A minibinder against a Pasteurella STAS-like domain

The target, a STAS-like domain-containing protein from Pasteurella: METVKILEILGDSPMARSQAKTIAKILPHQGNIQVDFKDVQIVGQGFADQLFRVFKNEHPNVNLIPINMSEDVEFMVRHVGGI

The starting binder, 87 residues long: ESLLERMERLARIMMKKIREVGEPFGPRLFKLFDKLENIKERYLLLKEAGEEIDEEEIEREALKAFEEFEEEYERVMKELERRKLRR

Folding the sequences together gives this model.
Amino acid sequence: METVKILEILGDSPMARSQAKTIAKILPHQGNIQVDFKDVQIVGQGFADQLFRVFKNEHPNVNLIPINMSEDVEFMVRHVGGI
Amino acid sequence: ESLLERMERLARIMMKKIREVGEPFGPRLFKLFDKLENIKERYLLLKEAGEEIDEEEIEREALKAFEEFEEEYERVMKELERRKLRR
């Protein structure tokens, strides 16, 4: 199972849809992927939508598993329907 | 504090307030959060492209979005308080 650490790549407040596209370039296109939000404070609506809706729709055999979410991050991920 | 750090700090303040008010009272607040998000995205794209950036104008845009957010937040909080008194 592959793990992607958001803090190390994008810092603690990724908001932009383009930042989610940066993550998408390095993700496998199938299988279970842990998306580690440790120490990430917030995410934006565009970021969350691009990663958890758009990318997932483009690659239906991927299962993104967010872990270590703050309350603010979890709120936004749930808002866009990612979990 | 850099311009990027300031925009991120303002966004974190907005998010805490959006969570406080909850659905369904927050749709305009989300739109104003998205306005700041779009300003930040434009800034990041310009920096990545190596373009010259008027940072004072970007800061002015970000502060205006935040001011609009604060105004809407106050309207929402008054409505929530009005509903508590009616109950």

The binder's first two helices lay across three parts of the target: Asp12 to Gln19 and Gln41 to Phe47, each a loop running into a helix, and a helical face bearing Glu71, Asp72, Phe75, Met76 and His79. All structures and binding outcomes here were computed, and none was measured. Each mutant was built on the incumbent, the best design up to that point, and compared with it. Mutations always refer to the binder.

1. Gly26→Val added a side chain in helix 2, where glycine had no steady target contact. The prediction was that the binder would bind better, and this mutant became the incumbent. Valine rested against target Phe75, probably burying more of that hydrophobic ring.

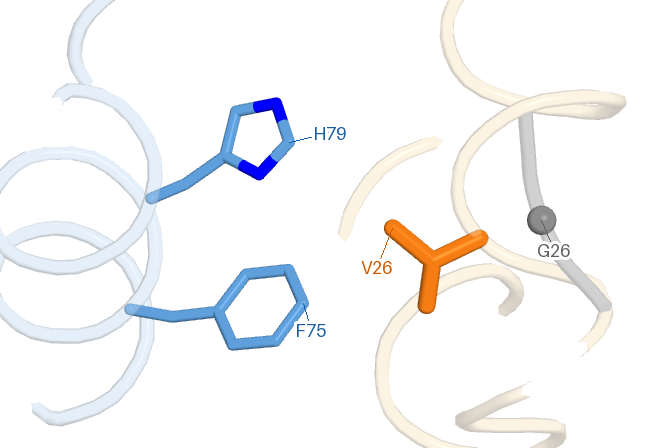
Gly26→Val near target Phe75 and His79, with the old residue gray, the new one orange and the target blue. Dashes in these pictures mark polar contacts in a single prediction; only those that persist from model to model count as bonds in the text.

2. Met15→Leu altered a helix 1 residue nestled against target Ile42, Asp72, Phe75 and Met76. With this modification, predicted affinity fell, so methionine stayed. Leucine reached the same four residues, leaving the contacts uninformative; its branched side chain may have fitted less comfortably than flexible methionine.

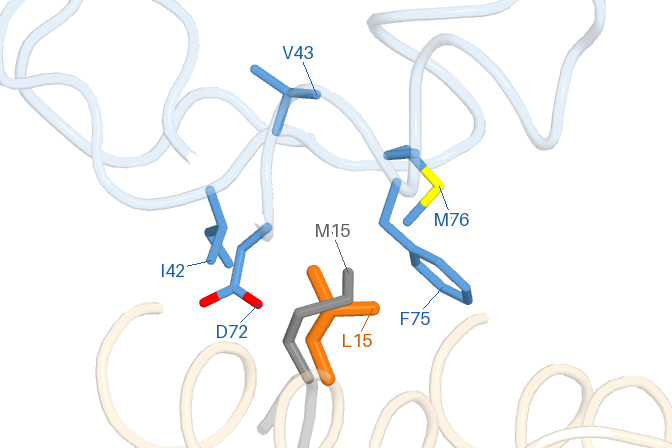
Met15→Leu among target Ile42, Asp72, Phe75 and Met76.

3. Lys40→Tyr replaced a helix 2 lysine that touched target Met15 and hydrogen-bonded to the backbone of target Ser13. The mutation was expected to raise affinity and was kept. Tyrosine lay against target Met15, Ala16 and Gln19, hydrogen-bonding to the last. Its broad ring probably covered this surface better, although binder Phe33 and Asp34 lost some contacts.

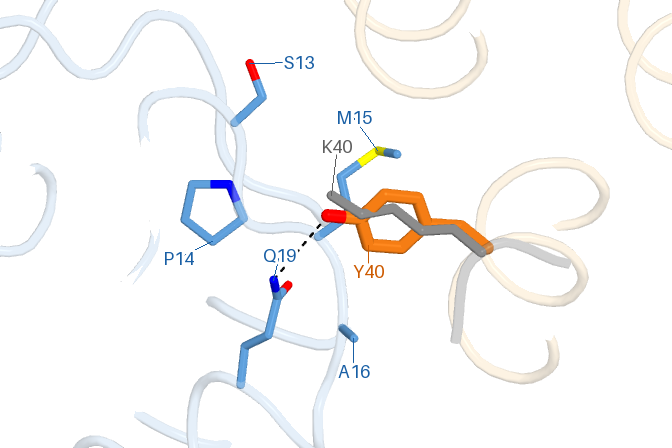
Lys40→Tyr beside target Ser13, Met15, Ala16 and Gln19.

4. Glu8→Asp, Ala11→Val and Glu37→Asp came together. Glu8 had touched target Ser13, near the like-charged Asp12, and Ala11 had touched target Met15. Glu37 had met target Met15, Gly44 and Gln45, with hydrogen bonds to the backbone of Gln45 and Gly46. Predicted binding was far worse than the incumbent's, and the mutant was dropped. No reliable bound arrangement emerged, so crowding by valine and the shorter reach of aspartate remained only possibilities.

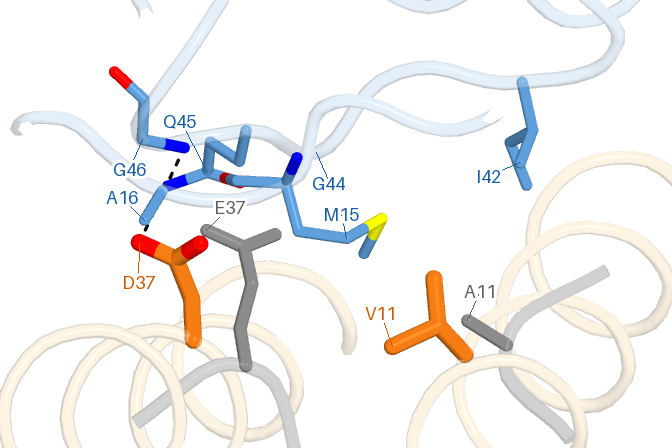
Glu37→Asp and Ala11→Val near target Met15, Gly44, Gln45 and Gly46.

5. Asp34→Val, Leu44→Asp and Leu45→Val changed helix 2, where Leu44 leaned on target Gln19, while Asp34 and Leu45 grazed target Gln45 and Ser18, respectively. The set probably made no difference to predicted binding and was not adopted. All three replacements only brushed the target, and binder Glu41 lost its hydrogen bonds to target Ser18, suggesting a forgiving edge.

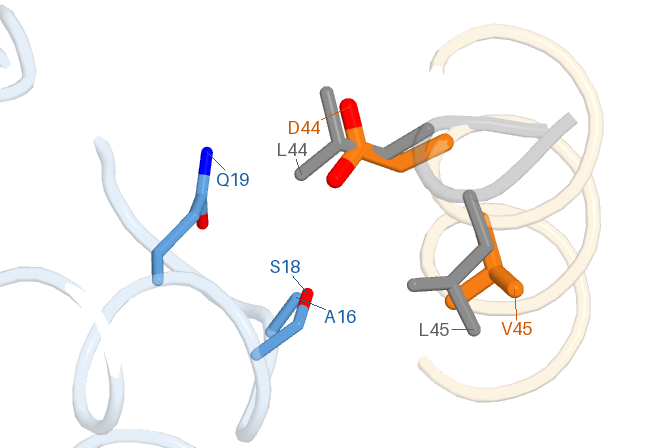
Leu44→Asp and Leu45→Val near target Ala16, Ser18 and Gln19.

6. Glu41→Asp shortened a side chain that touched target Ala16 and hydrogen-bonded to Ser18 and the backbone of Arg17 and Ser18. The binder was predicted to bind about equally well, and the incumbent stood. Aspartate kept the Ala16 contact and one Ser18 bond, so the backbone bonds appeared dispensable.

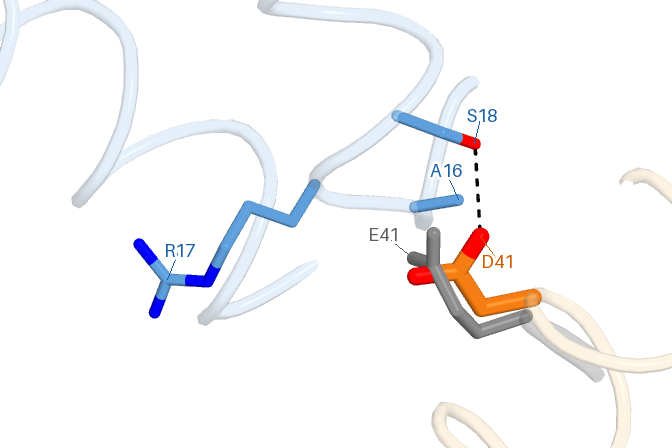
Glu41→Asp beside target Ala16, Arg17 and Ser18.

7. Ala11→Gly, Arg19→Met and Glu41→Ser removed the methyl against target Met15, an arginine that lay on target Phe75 and formed salt bridges with Glu71 and Asp72, and the glutamate by target Ser18. Computed affinity held steady, leaving the incumbent in place. Glycine and serine made only glancing contacts, while methionine still covered target Glu71 and Phe75. Packing at position 19 may have mattered more than charge.

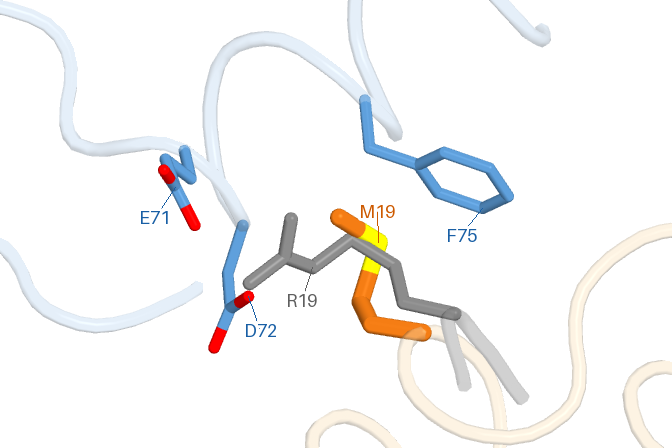
Arg19→Met against target Glu71, Asp72 and Phe75.

8. Met15→Phe, Lys16→Leu and Glu41→Asn changed the methionine against target Ile42, Asp72 and Phe75, a lysine paired with Asp72, and the glutamate by Ser18. Together they were expected to lower affinity greatly and were discarded. Phenylalanine kept those neighbors and reached target Met76, leucine lost the salt bridge, and asparagine still bonded to Ser18. Binder Arg12 also lost its bonds to target Asp12 and Ser13. The ring may have shifted helix 1, though its effect was not isolated.

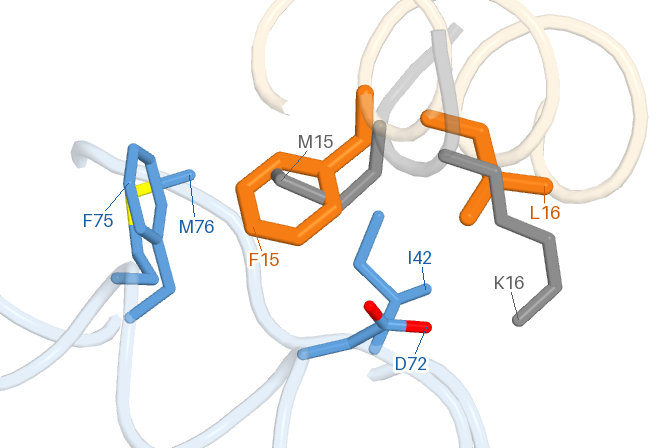
Met15→Phe and Lys16→Leu near target Ile42, Asp72, Phe75 and Met76.

9. Arg12→Asn, Lys16→Glu and Glu37→Ile replaced three charged residues. Arg12 had paired with target Asp12, hydrogen-bonded to Ser13 and touched Gln41 and Ile42; Lys16 had paired with target Asp72; Glu37 had bonded to the backbone of target Gln45 and Gly46. Modelled binding fell far below the incumbent's, and the mutant was set aside. The complex could not be modelled with confidence. Removing two positive charges and placing an acid near target Asp72 were plausible causes.

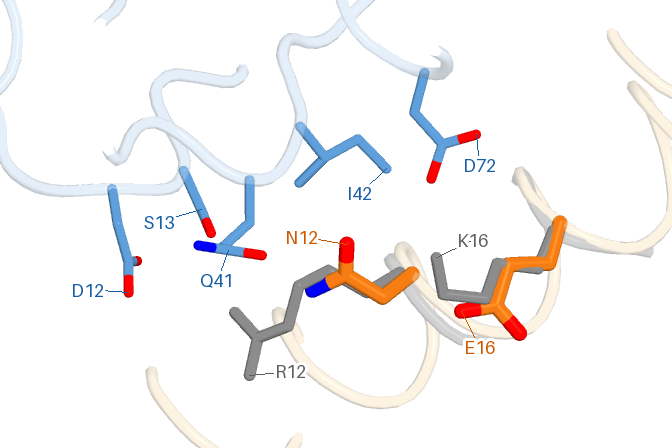
Arg12→Asn and Lys16→Glu near target Asp12, Ser13 and Asp72.

10. Arg19→Ile, Val26→Ala and Phe30→Glu changed three residues on target Phe75; Arg19 also paired with target Glu71 and Asp72, and Phe30 touched Met76 and His79. The combination probably impaired binding, by the prediction, and was not kept. Isoleucine still met target Asp72 and Phe75, alanine lost contact, and glutamate only hydrogen-bonded to His79. Uncovering the hydrophobic patch and bringing a charge to it likely hurt.

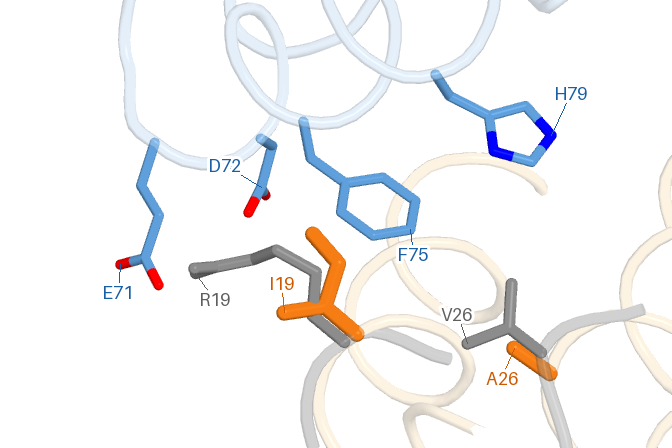
Arg19→Ile and Val26→Ala near target Glu71, Asp72, Phe75 and His79.

11. Ile18→Met, Phe30→Met and Lys78→Ala altered two residues on target Phe75, with Phe30 also on Met76 and His79, and a helix 3 lysine without steady target contact. This binder was predicted to bind better and became the incumbent. Met30 retained target Met76 and His79, Met18 and Ala78 had no lasting contact, and binder Met15 regained target Met76. Flexible side chains may have let the helices settle, but no single mutation could be credited.

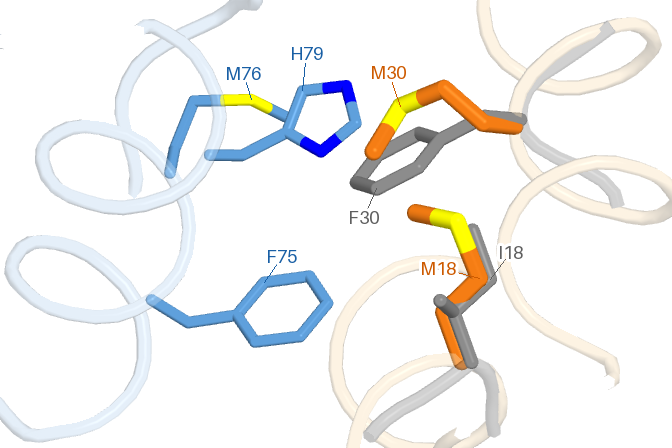
Phe30→Met and Ile18→Met near target Phe75, Met76 and His79.

12. Glu37→Arg reversed the charge facing the backbone of target Gln45 and Gly46. Predicted affinity fell, and glutamate was retained. Arginine touched target Met15 and Gly46, lost the backbone hydrogen bonds and came near target Arg17. Repulsion was a likely cause, especially as the start of a helix, with its free NH groups, tends to favor negative charge.

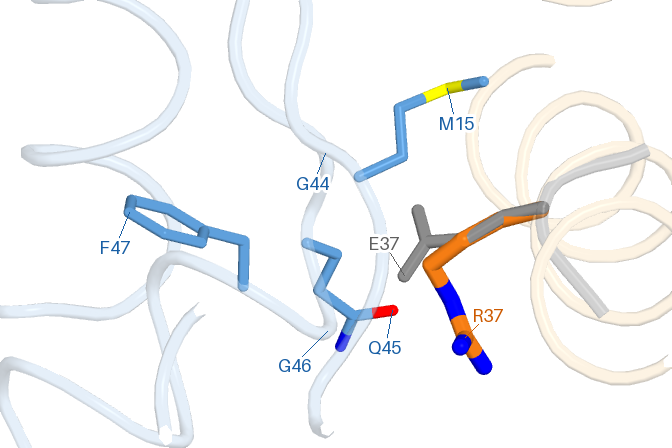
Glu37→Arg beside target Met15, Gly44, Gln45 and Gly46.

13. Lys17→Gln, Asp34→Ala and Glu70→Gly involved only one interface residue, Asp34, which skimmed target Gln45. They were expected to leave affinity intact and were not carried forward. Alanine likewise skimmed Gln45, and the other two stayed clear of the target, so there was probably little to lose.

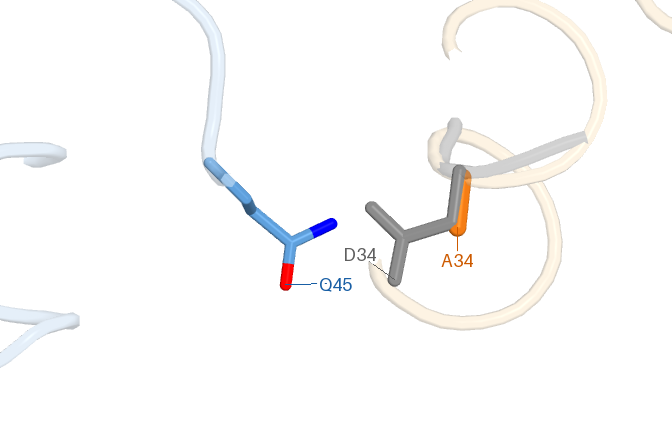
Asp34→Ala beside target Gln45.

14. Arg12→Lys, Arg19→Lys and Glu37→Thr changed the partners of target Asp12, of Glu71 and Asp72, and of the Gln45 and Gly46 backbone, respectively. Predicted binding was on par with that of the incumbent, which remained. Both lysines preserved the salt bridges. Threonine touched only target Met15, and binder Tyr40 let go of target Ala16 and Gln19. The backbone bonds from position 37 thus seemed nonessential, although new contacts from binder Met30 and Asp34 to target Gln45 may have compensated.

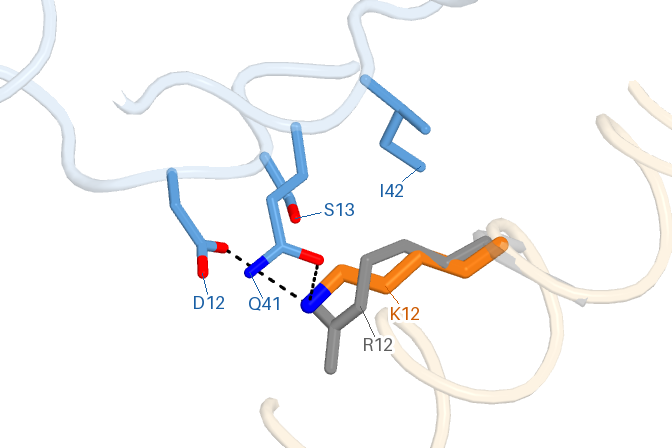
Arg12→Lys near target Asp12, Ser13, Gln41 and Ile42.

15. Glu67→Arg reversed a helix 3 charge that had no steady target contact. It probably made no difference to modelled binding and was left out. Arginine made no contact either, presumably being too distant to matter.

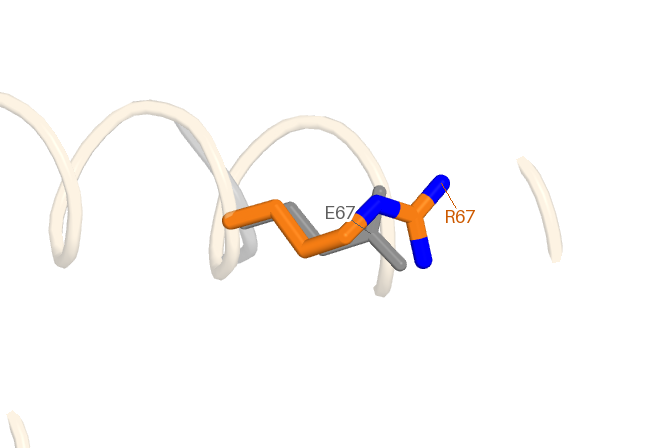
Glu67→Arg, with no target residue near enough to draw.

16. Met14→Gln made a helix 1 residue polar at a position with no lasting target contact. The binder was predicted to bind about as well, so the incumbent stayed. Glutamine also remained off the interface, which likely explained the tolerance.

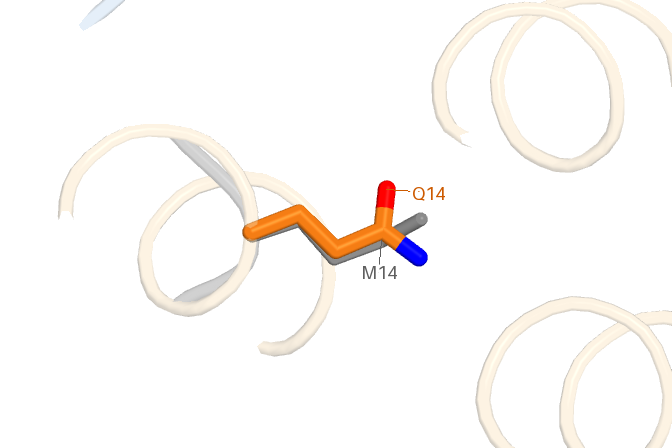
Met14→Gln, with no target residue within drawing range.

17. Glu8→Tyr, Met15→Tyr and Glu41→Gln replaced residues touching, respectively, target Ser13, the pocket around Ile42 and Phe75, and Ala16 to Ser18. Computed affinity fell sharply, and the mutant was rejected. Tyr8 met target Ser13 and Ile42, Tyr15 kept methionine's neighbors, and Gln41 touched only target Ala16. Since position 41 had tolerated lost hydrogen bonds, bulk at position 15 was the stronger suspect, though Tyr8 could not be excluded.

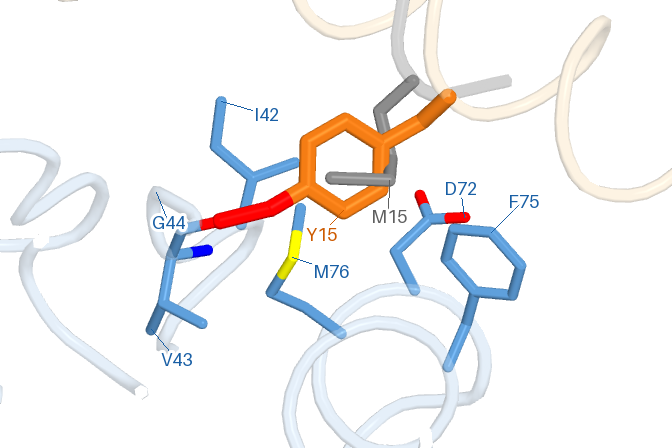
Met15→Tyr among target Ile42, Asp72, Phe75 and Met76.

The best design was mutant 11, carrying Ile18→Met, Gly26→Val, Phe30→Met, Lys40→Tyr and Lys78→Ala. It had a confidently modelled interface and was predicted to bind far better than the starting binder.

Its sequence: ESLLERMERLARIMMKKMREVGEPFVPRLMKLFDKLENIYERYLLLKEAGEEIDEEEIEREALKAFEEFEEEYERVMAELERRKLRR

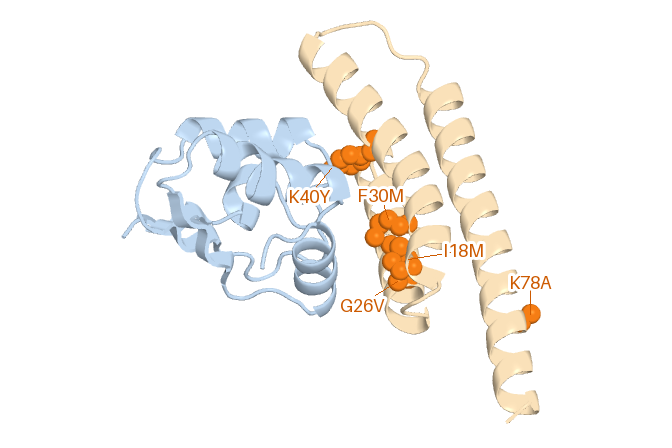
The whole final complex, with the target pale blue, the binder pale orange and side chains that differ from the start as orange spheres.

On this target, the predictions favor hydrophobic cover over Ile42, Phe75 and Met76, supplied by methionine at binder position 15, valine at 26 and a nonpolar residue such as methionine at 30. They also favor tyrosine at 40, over target Met15. Positive residues at binder positions 12 and 16, facing target Asp12 and Asp72, look worth keeping, though neither was tested alone. Position 19 accepts long side chains, charged or not, and 37 suits glutamate, with threonine tolerated in one combination. Binder positions 34, 41, 44 and 45 appear permissive. The predictions argue against leucine at 15 and arginine at 37 and, on weaker evidence from combined mutations, against aromatic rings at 15, acids at 16 or 30, and valine at 11.